# Substitutions in a minibinder against a Bacillales group-specific protein

A phenylalanine beside a tyrosine on a helix marked the site on the target, a group-specific protein from Bacillales, of which the sequence below may be one domain. More hydrophobic residues and a polar loop completed the surface, which a 64-residue minibinder faced with its first and third helices. Nothing was measured in a laboratory: every structure and outcome was computed.

Target sequence: MDIKKMIEMTEKTEIGIESLVSKVNNDFIKLYKEKNIESYIDTLNDMLELAVQLEFDFVLKYFGAVPIAAAHERFQFQEIFKCLGTRKSNKDWYLHLFALFLGIPSVFRLDSKEIERSFFETKKSTS

Starting binder: MSEEEKEEKYKALGKLFRMLVEDYGKKISEEKVEKTVEEMREKTKNNPFEAFNVIRIYVRYILN

Modelled complex:
């Protein structure tokens, strides 16, 4: 996925960081339940907005992320919710969370090309 | 990867390092940031992705 281009299309919101983290947590609950591209895109949008609000978007631009995929969806989401639930003032938890998020398409067998295409099509219709 | 692209990544790495240090409530001079990044650059043989990994480990275990 072209994370740099996706970030360039992501606008800052007036939603506070804690509200956005709560929204991301709910996104992961829905994604785990629905296991489809639509819920993945909703989560992706909120994750990218969170990167911008944390001022961590430059990290993703320059270094990207390596997907982390567990053998089973249960272990994948255990690590995701552990990461969110044990996050500290140190923003490194976001980079770990994003790597776990990028691993989800492999775990759910979602087509990454369709995810990328669907993301950009959604941006065209709302711009 | 060009040397210009590597230099941009090291600049970004310095910015990240400062942010992570300040997240722990500490202050750090620009000179110390530059010195630390240069040490990581040498330690990882001018590989910005490896320097990125080492800096995150350093912050997690040394400054925490």
């Amino acid at each position: 996925m072209d994370i740099k281009k996706m970030i360039e299309m992501t606008e800052k919101t007036e939603i506070g960081i804690e509200s956005l983290v709560s929204k991301v947590n709910n996104d992961f609950i829905k994604l785990y339940k629905e296991k489809n591209i639509e819920s993945y895109i909703d989560t992706l949008n909120d994750m990218l907005e969170l990167a911008v609000q944390l001022e961590f978007d430059f990290v993703l631009k320059y270094f990207g992320a390596v997907p982390i995929a567990a053998a089973h969806e249960r272990f994948q989401f255990q690590e995701i919710f552990k990461c969110l639930g044990t996050r500290k003032s140190n923003k490194d938890w976001y980079l770990h969370l994003f790597a776990l998020f990028l691993g989800i398409p492999s775990v759910f067998r979602l087509d990454s090309k369709e995810i990328e295409r669907s993301f950009f099509e959604t941006k065209k219709s709302t711009s | 990867m060009s040397e210009e692209e590597k230099e941009e990544k090291y600049k970004a790495l310095g910015k990240l390092f400062r942010m992570l240090v300040e997240d722990y409530g500490k202050k750090i001079s620009e000179e110390k940031v530059e010195k630390t990044v240069e040490e990581m650059r040498e330690k990882t043989k001018n590989n910005p992705f490896e320097a990125f990994n080492v800096i995150r480990i350093y912050v997690r275990y040394i400054l925490n």

The phenylalanine, Phe63, shared the target's hydrophobic patch with Phe56, Phe58, Val59, Tyr62 and Leu95, and the polar stretch ran from Ser89 to Asp92. Each mutant carried one substitution in the incumbent, the best binder up to that point, and was compared with it.

## 1. Lysine 9 to arginine

Once lysine 9 was changed to arginine, predicted affinity was about the same. In helix 1, either residue hydrogen-bonded to the backbone of target Tyr62 and lay against Phe63. Arginine also leaned on Tyr62, while binder Asp23 lost its contacts with target Ser89. The exchange brought no evident advantage, and lysine was kept.

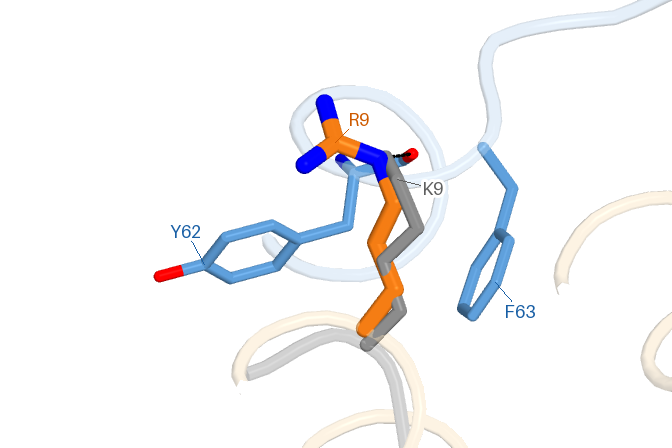
Lysine 9 to arginine beside target Tyr62 and Phe63, with the old side chain gray, the new one orange and target residues blue. Throughout, dashed lines are the polar contacts of just the one model drawn; some don't hold up in repeat predictions, and the text doesn't count them.

## 2. Methionine 19 to glutamate

For methionine 19 to glutamate, the prediction was far worse binding. Methionine had reached from helix 1 across target Glu55, Phe56 and Phe58, whereas the mutant could not be placed reliably. A negative charge probably suited neither the aromatic rings nor the acidic Glu55, and methionine stayed.

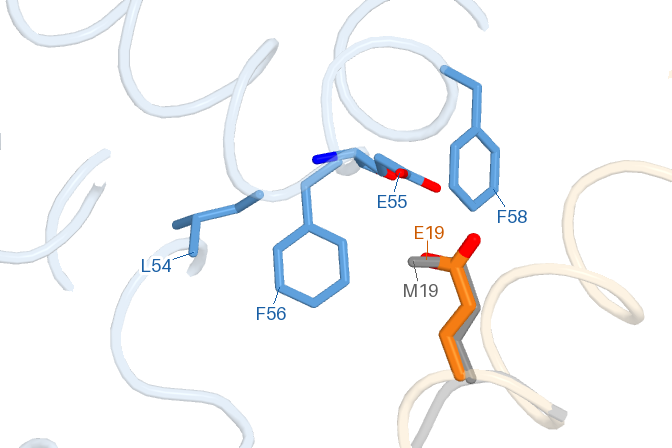
Methionine 19 to glutamate, with target Leu54, Glu55, Phe56 and Phe58.

## 3. Proline 48 to isoleucine

Proline 48 to isoleucine was evaluated, and the mutant was predicted to bind more weakly than the incumbent. Proline, in helix 3, only grazed target Phe63. Isoleucine pressed against that ring, as binder Ala12 now did, but binder Lys9 lost it and Asp23 no longer rested on target Ser89. The added bulk may have disturbed the neighboring packing, and it was not retained.

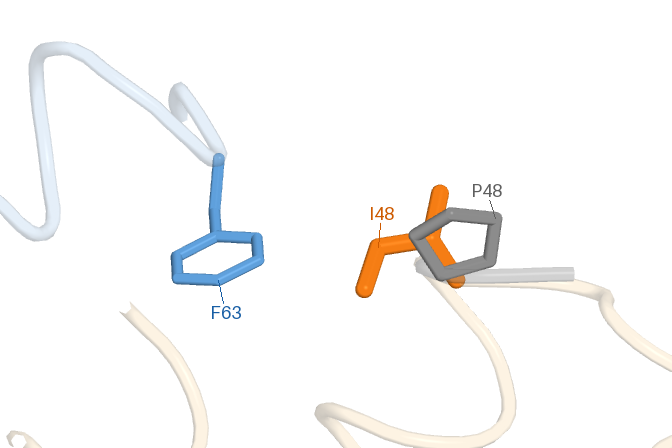
Proline 48 to isoleucine, with target Phe63.

## 4. Glutamate 8 to glycine

The binder carrying glutamate 8 to glycine roughly matched the incumbent in predicted binding. Both residues made only marginal contact with target Tyr62, suggesting that this helix 1 side chain contributed little. The incumbent kept its glutamate.

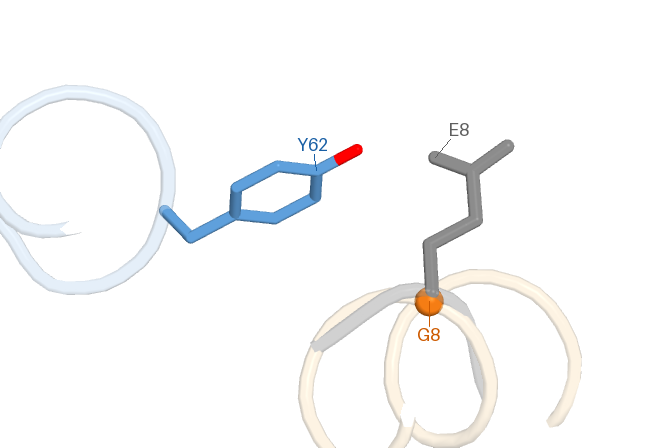
Glutamate 8 to glycine, with target Tyr62.

## 5. Phenylalanine 52 to tryptophan

With phenylalanine 52 changed to tryptophan, predicted affinity was far lower. Phenylalanine had projected from helix 3 onto target Val59 and Phe63, and no dependable complex emerged for the mutant. The larger indole ring probably did not fit the same space, so phenylalanine remained.

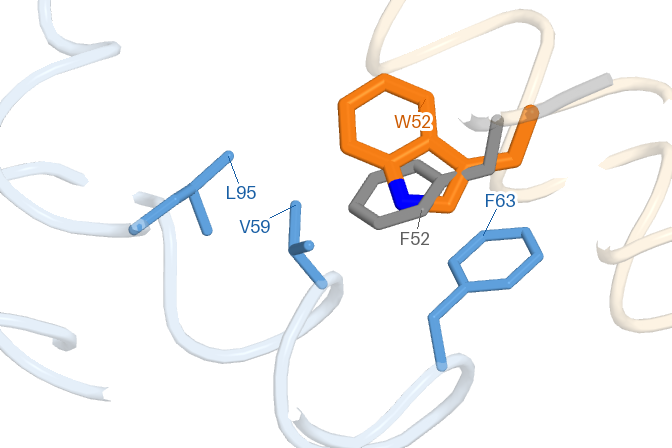
Phenylalanine 52 to tryptophan, with target Val59, Phe63 and Leu95.

## 6. Alanine 12 to valine

The computed verdict on alanine 12 to valine was worse binding. Alanine sat on helix 1 against target Phe58 and Tyr62. Valine reached Phe63 as well, while binder Asp23 came away from target Ser89. A branched side chain may have been too bulky for so close an approach, and alanine was kept.

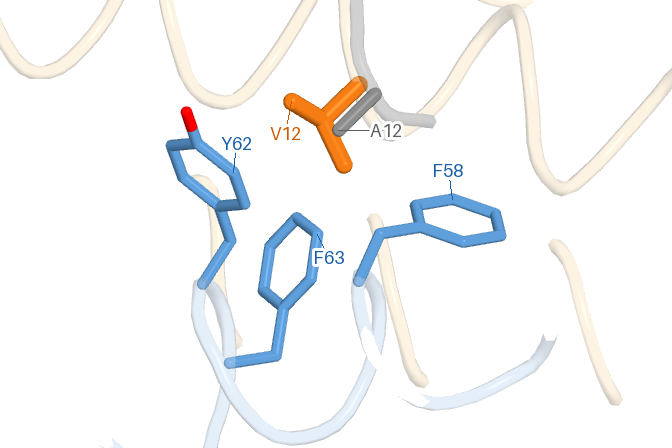
Alanine 12 to valine, with target Phe58, Tyr62 and Phe63.

## 7. Lysine 15 to leucine

On evaluation, lysine 15 to leucine gave weaker predicted binding than the incumbent and was set aside. Both side chains extended from helix 1 to target Phe58, so greater hydrophobicity won no new partner. Binder Asp23 lost target Ser89, but that had also happened without penalty in mutant 1 and did not by itself explain the decline.

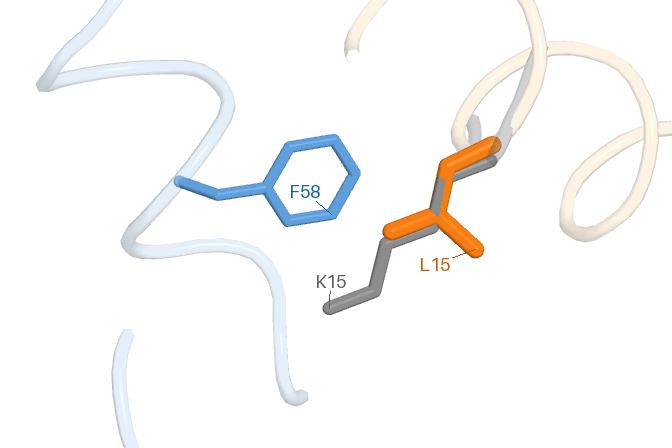
Lysine 15 to leucine, with target Phe58.

## 8. Glutamate 8 to phenylalanine

The mutant bearing glutamate 8 to phenylalanine underperformed the incumbent in modelled binding. The new ring settled on target Tyr62, which glutamate had merely brushed, but binder Ala12 lost its own contact with that tyrosine. A peripheral contact appeared to have displaced a more useful one, and the substitution was dropped.

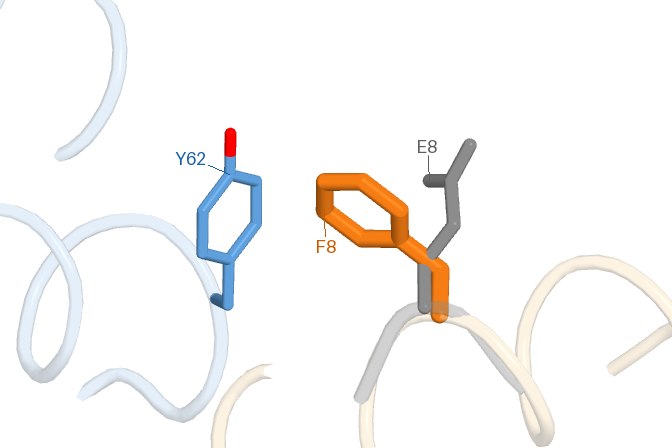
Glutamate 8 to phenylalanine, with target Tyr62.

## 9. Proline 48 to tyrosine

Once proline 48 was changed to tyrosine, expected affinity fell sharply. Proline had lain at the fringe of target Phe63, and the mutant had no trustworthy bound arrangement. Together with the isoleucine result, this suggested limited room, or a role for proline in shaping helix 3. Proline stayed.

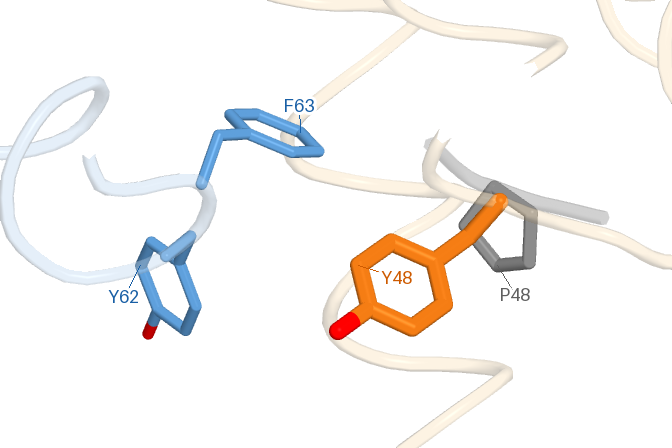
Proline 48 to tyrosine, with target Tyr62 and Phe63.

## 10. Leucine 20 to valine

For leucine 20 to valine, the computed call was worse binding. From helix 1, leucine lightly touched target Phe56, Asn90, Lys91 and Asp92, whereas valine made no consistent contact. Binder Asp23 lost target Ser89 and Asn90, although the binder's own Val59 met target Lys91. Leucine's longer reach probably helped to seat the loop, and it was retained.

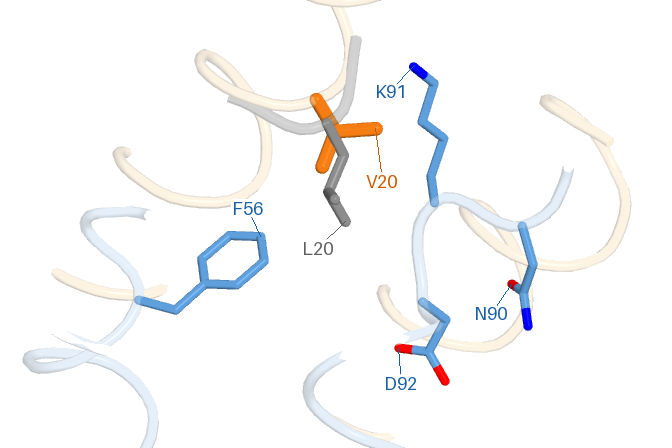
Leucine 20 to valine, with target Phe56, Asn90, Lys91 and Asp92.

## 11. Lysine 9 to glutamine

Lysine 9 to glutamine was assessed, and predicted binding was weaker than the incumbent's. Glutamine preserved the hydrogen bond to the target Tyr62 backbone and lay against Tyr62 and Phe63. Farther along, binder Asp23 lost target Ser89 and traded its salt bridge with Lys91 for simple packing. Since arginine had been tolerated, length or positive charge may have mattered at position 9, which remained lysine.

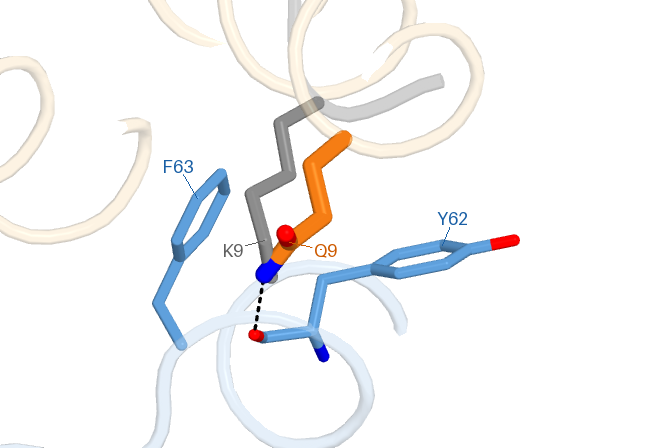
Lysine 9 to glutamine, with target Tyr62 and Phe63.

## 12. Lysine 15 to tyrosine

The binder with lysine 15 changed to tyrosine fell short of the incumbent in predicted binding. Tyrosine met target Phe58 as lysine had, and binder Asp23 again parted from target Ser89. Both replacements at this position removed a positive charge, perhaps useful near target Glu55, although no salt bridge was seen. Lysine was kept.

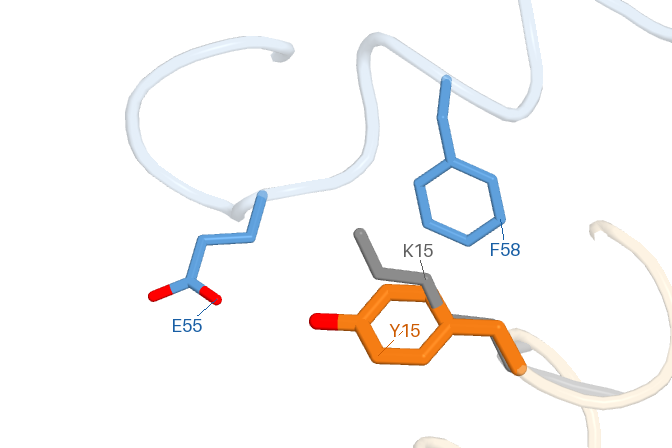
Lysine 15 to tyrosine, with target Glu55 and Phe58.

## 13. Leucine 16 to phenylalanine

Once leucine 16 was changed to phenylalanine, predicted affinity was higher. Leucine had pointed from helix 1 into target Phe56, Phe58 and Val59. Phenylalanine kept those partners and extended to Leu95, so the larger, flat ring probably filled this hydrophobic hollow more completely. This mutant became the incumbent.

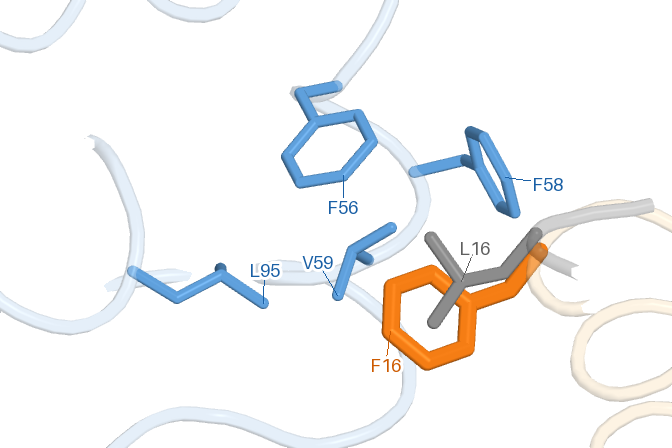
Leucine 16 to phenylalanine, with target Phe56, Phe58, Val59 and Leu95.

## 14. Alanine 12 to tryptophan

The prediction for alanine 12 to tryptophan was worse binding. In the new incumbent, alanine touched target Phe58, Tyr62 and Phe63. Tryptophan lost Phe63 despite its size, while binder Arg60 gained a hydrogen bond to target Asn90. As with valine, bulk seemed to hinder a close fit against the aromatic rings, and alanine stayed.

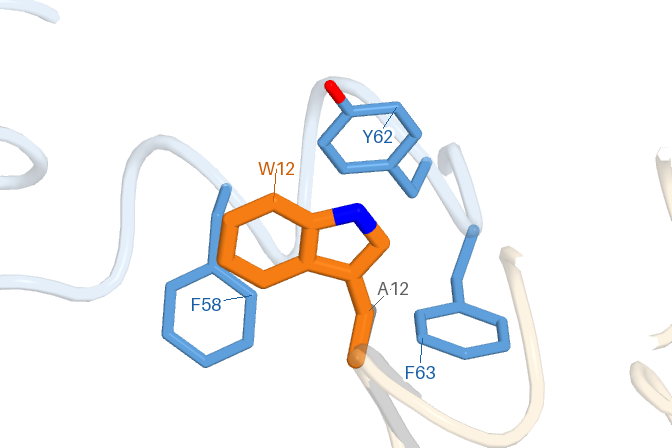
Alanine 12 to tryptophan, with target Phe58, Tyr62 and Phe63.

## 15. Aspartate 23 to leucine

Aspartate 23 to leucine was evaluated, and the mutant was predicted to bind more strongly than the incumbent. Aspartate, on helix 1, had rested on target Asn90, formed a salt bridge with Lys91 and hydrogen-bonded to that lysine's backbone. Leucine simply lay against Lys91. Around it, binder Leu20 closed onto target Lys91 and Asp92, and binder Tyr24 took up a hydrogen bond to the Lys91 backbone.

Nonpolar packing along the lysine, with its backbone still satisfied, apparently outweighed the lost charge pair. The mutant became the incumbent, carrying both Phe16 and Leu23.

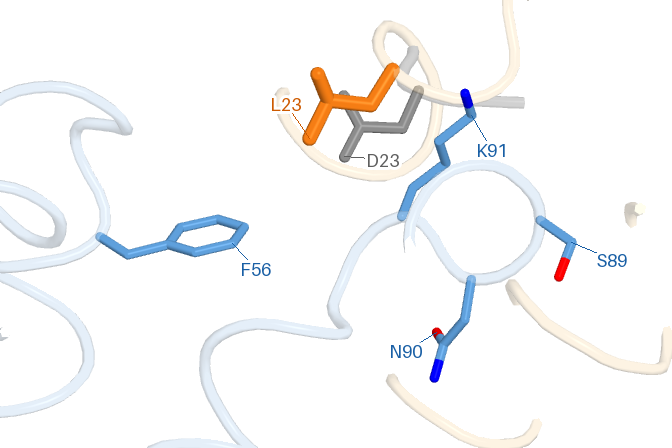
Aspartate 23 to leucine, with target Phe56, Ser89, Asn90 and Lys91.

## 16. Phenylalanine 52 to tyrosine

The binder carrying phenylalanine 52 to tyrosine trailed the incumbent in computed binding and was not adopted. The ring still met target Val59 and Phe63. However, binder Leu20 shifted from target Lys91 and Asp92 to Phe56, and binder Arg60 left target Asn90 for a salt bridge with Asp92. Accommodating a hydroxyl in nonpolar surroundings may have unsettled the loop contacts.

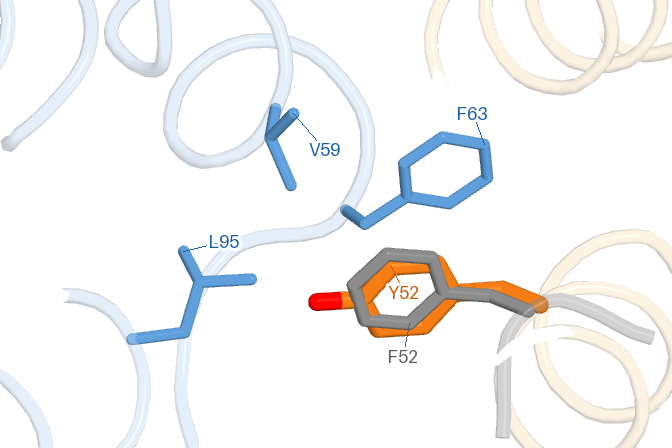
Phenylalanine 52 to tyrosine, with target Val59, Phe63 and Leu95.

## 17. Methionine 19 to asparagine

With methionine 19 changed to asparagine, predicted affinity was much lower, and the binder's placement became uncertain. A short, polar side chain presumably could not cover target Glu55, Phe56 and Phe58 as methionine did. Because asparagine is neutral, lost hydrophobic reach explained both mutants at this position better than charge repulsion alone. Methionine remained.

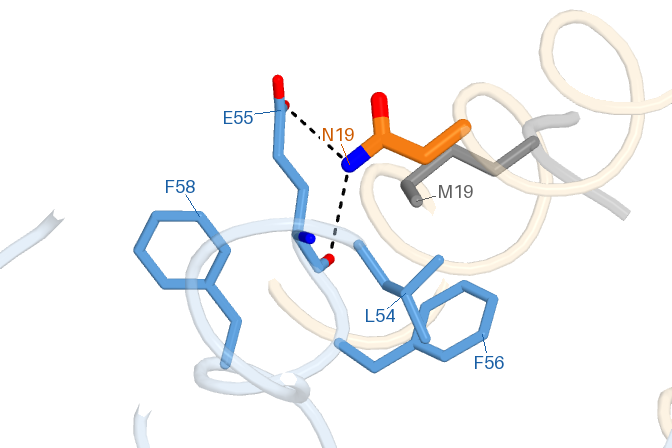
Methionine 19 to asparagine, with target Leu54, Glu55, Phe56 and Phe58.

## 18. Phenylalanine 52 to asparagine

For phenylalanine 52 to asparagine, the computed verdict was far worse binding. No reliable complex was obtained from which to read new contacts. A small amide was probably a poor replacement for the ring covering target Val59 and Phe63, and the incumbent stood.

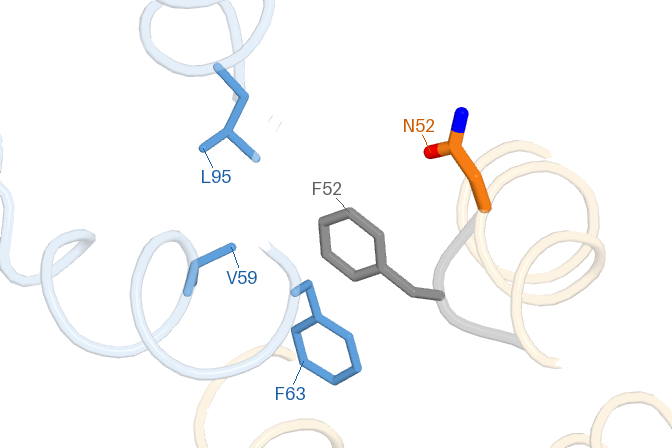
Phenylalanine 52 to asparagine, laid onto the earlier design's pose, with target Val59, Phe63 and Leu95.

## 19. Phenylalanine 52 to leucine

When phenylalanine 52 to leucine was evaluated, predicted binding was weaker than the incumbent's. Leucine held target Phe63 but missed Val59, and binder Ala12 and Leu13 both lost Phe63. Hydrophobicity alone seemed insufficient without the ring's span, so phenylalanine was kept.

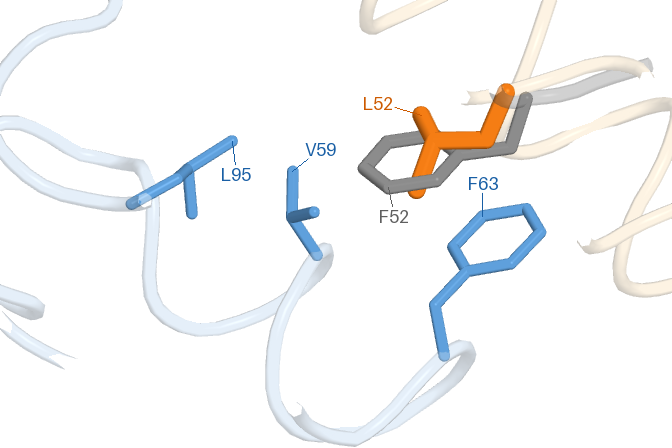
Phenylalanine 52 to leucine, with target Val59, Phe63 and Leu95.

## The final design and the target's preferences

The best design combined leucine 16 to phenylalanine with aspartate 23 to leucine. It was predicted to bind far better than the starting binder, and its interface was modelled with confidence.

Final binder: MSEEEKEEKYKALGKFFRMLVELYGKKISEEKVEKTVEEMREKTKNNPFEAFNVIRIYVRYILN

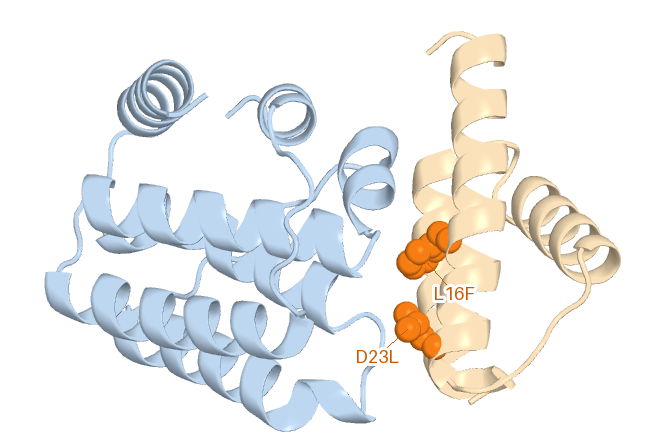
The final complex, with the target pale blue, the binder pale orange and the substituted binder side chains Phe16 and Leu23 as orange spheres.

The predictions favored closely fitted hydrophobic side chains at the center of the interface. These were binder Phe16 among target Phe56, Phe58, Val59 and Leu95, the long Met19 across target Phe56 and Phe58, and Phe52 spanning target Val59 and Phe63. At the target's loop, they favored leucines at binder positions 20 and 23, with Tyr24 bonding to the backbone of target Lys91.

Around this center, the preferred binder residues were a small alanine at 12, proline at 48, lysine or arginine at 9 and lysine at 15. Binder Leu13 and Phe49 also met target Phe63, Arg56 paired with target Asp92 and Arg60 rested on target Asn90, but none of these was varied.

The predictions argued against polar replacements at binder positions 19 and 52, a larger ring or smaller side chain at 52, a shorter one at 20, and added bulk at 8, 12 or 48, even where that bulk made a new contact with the target.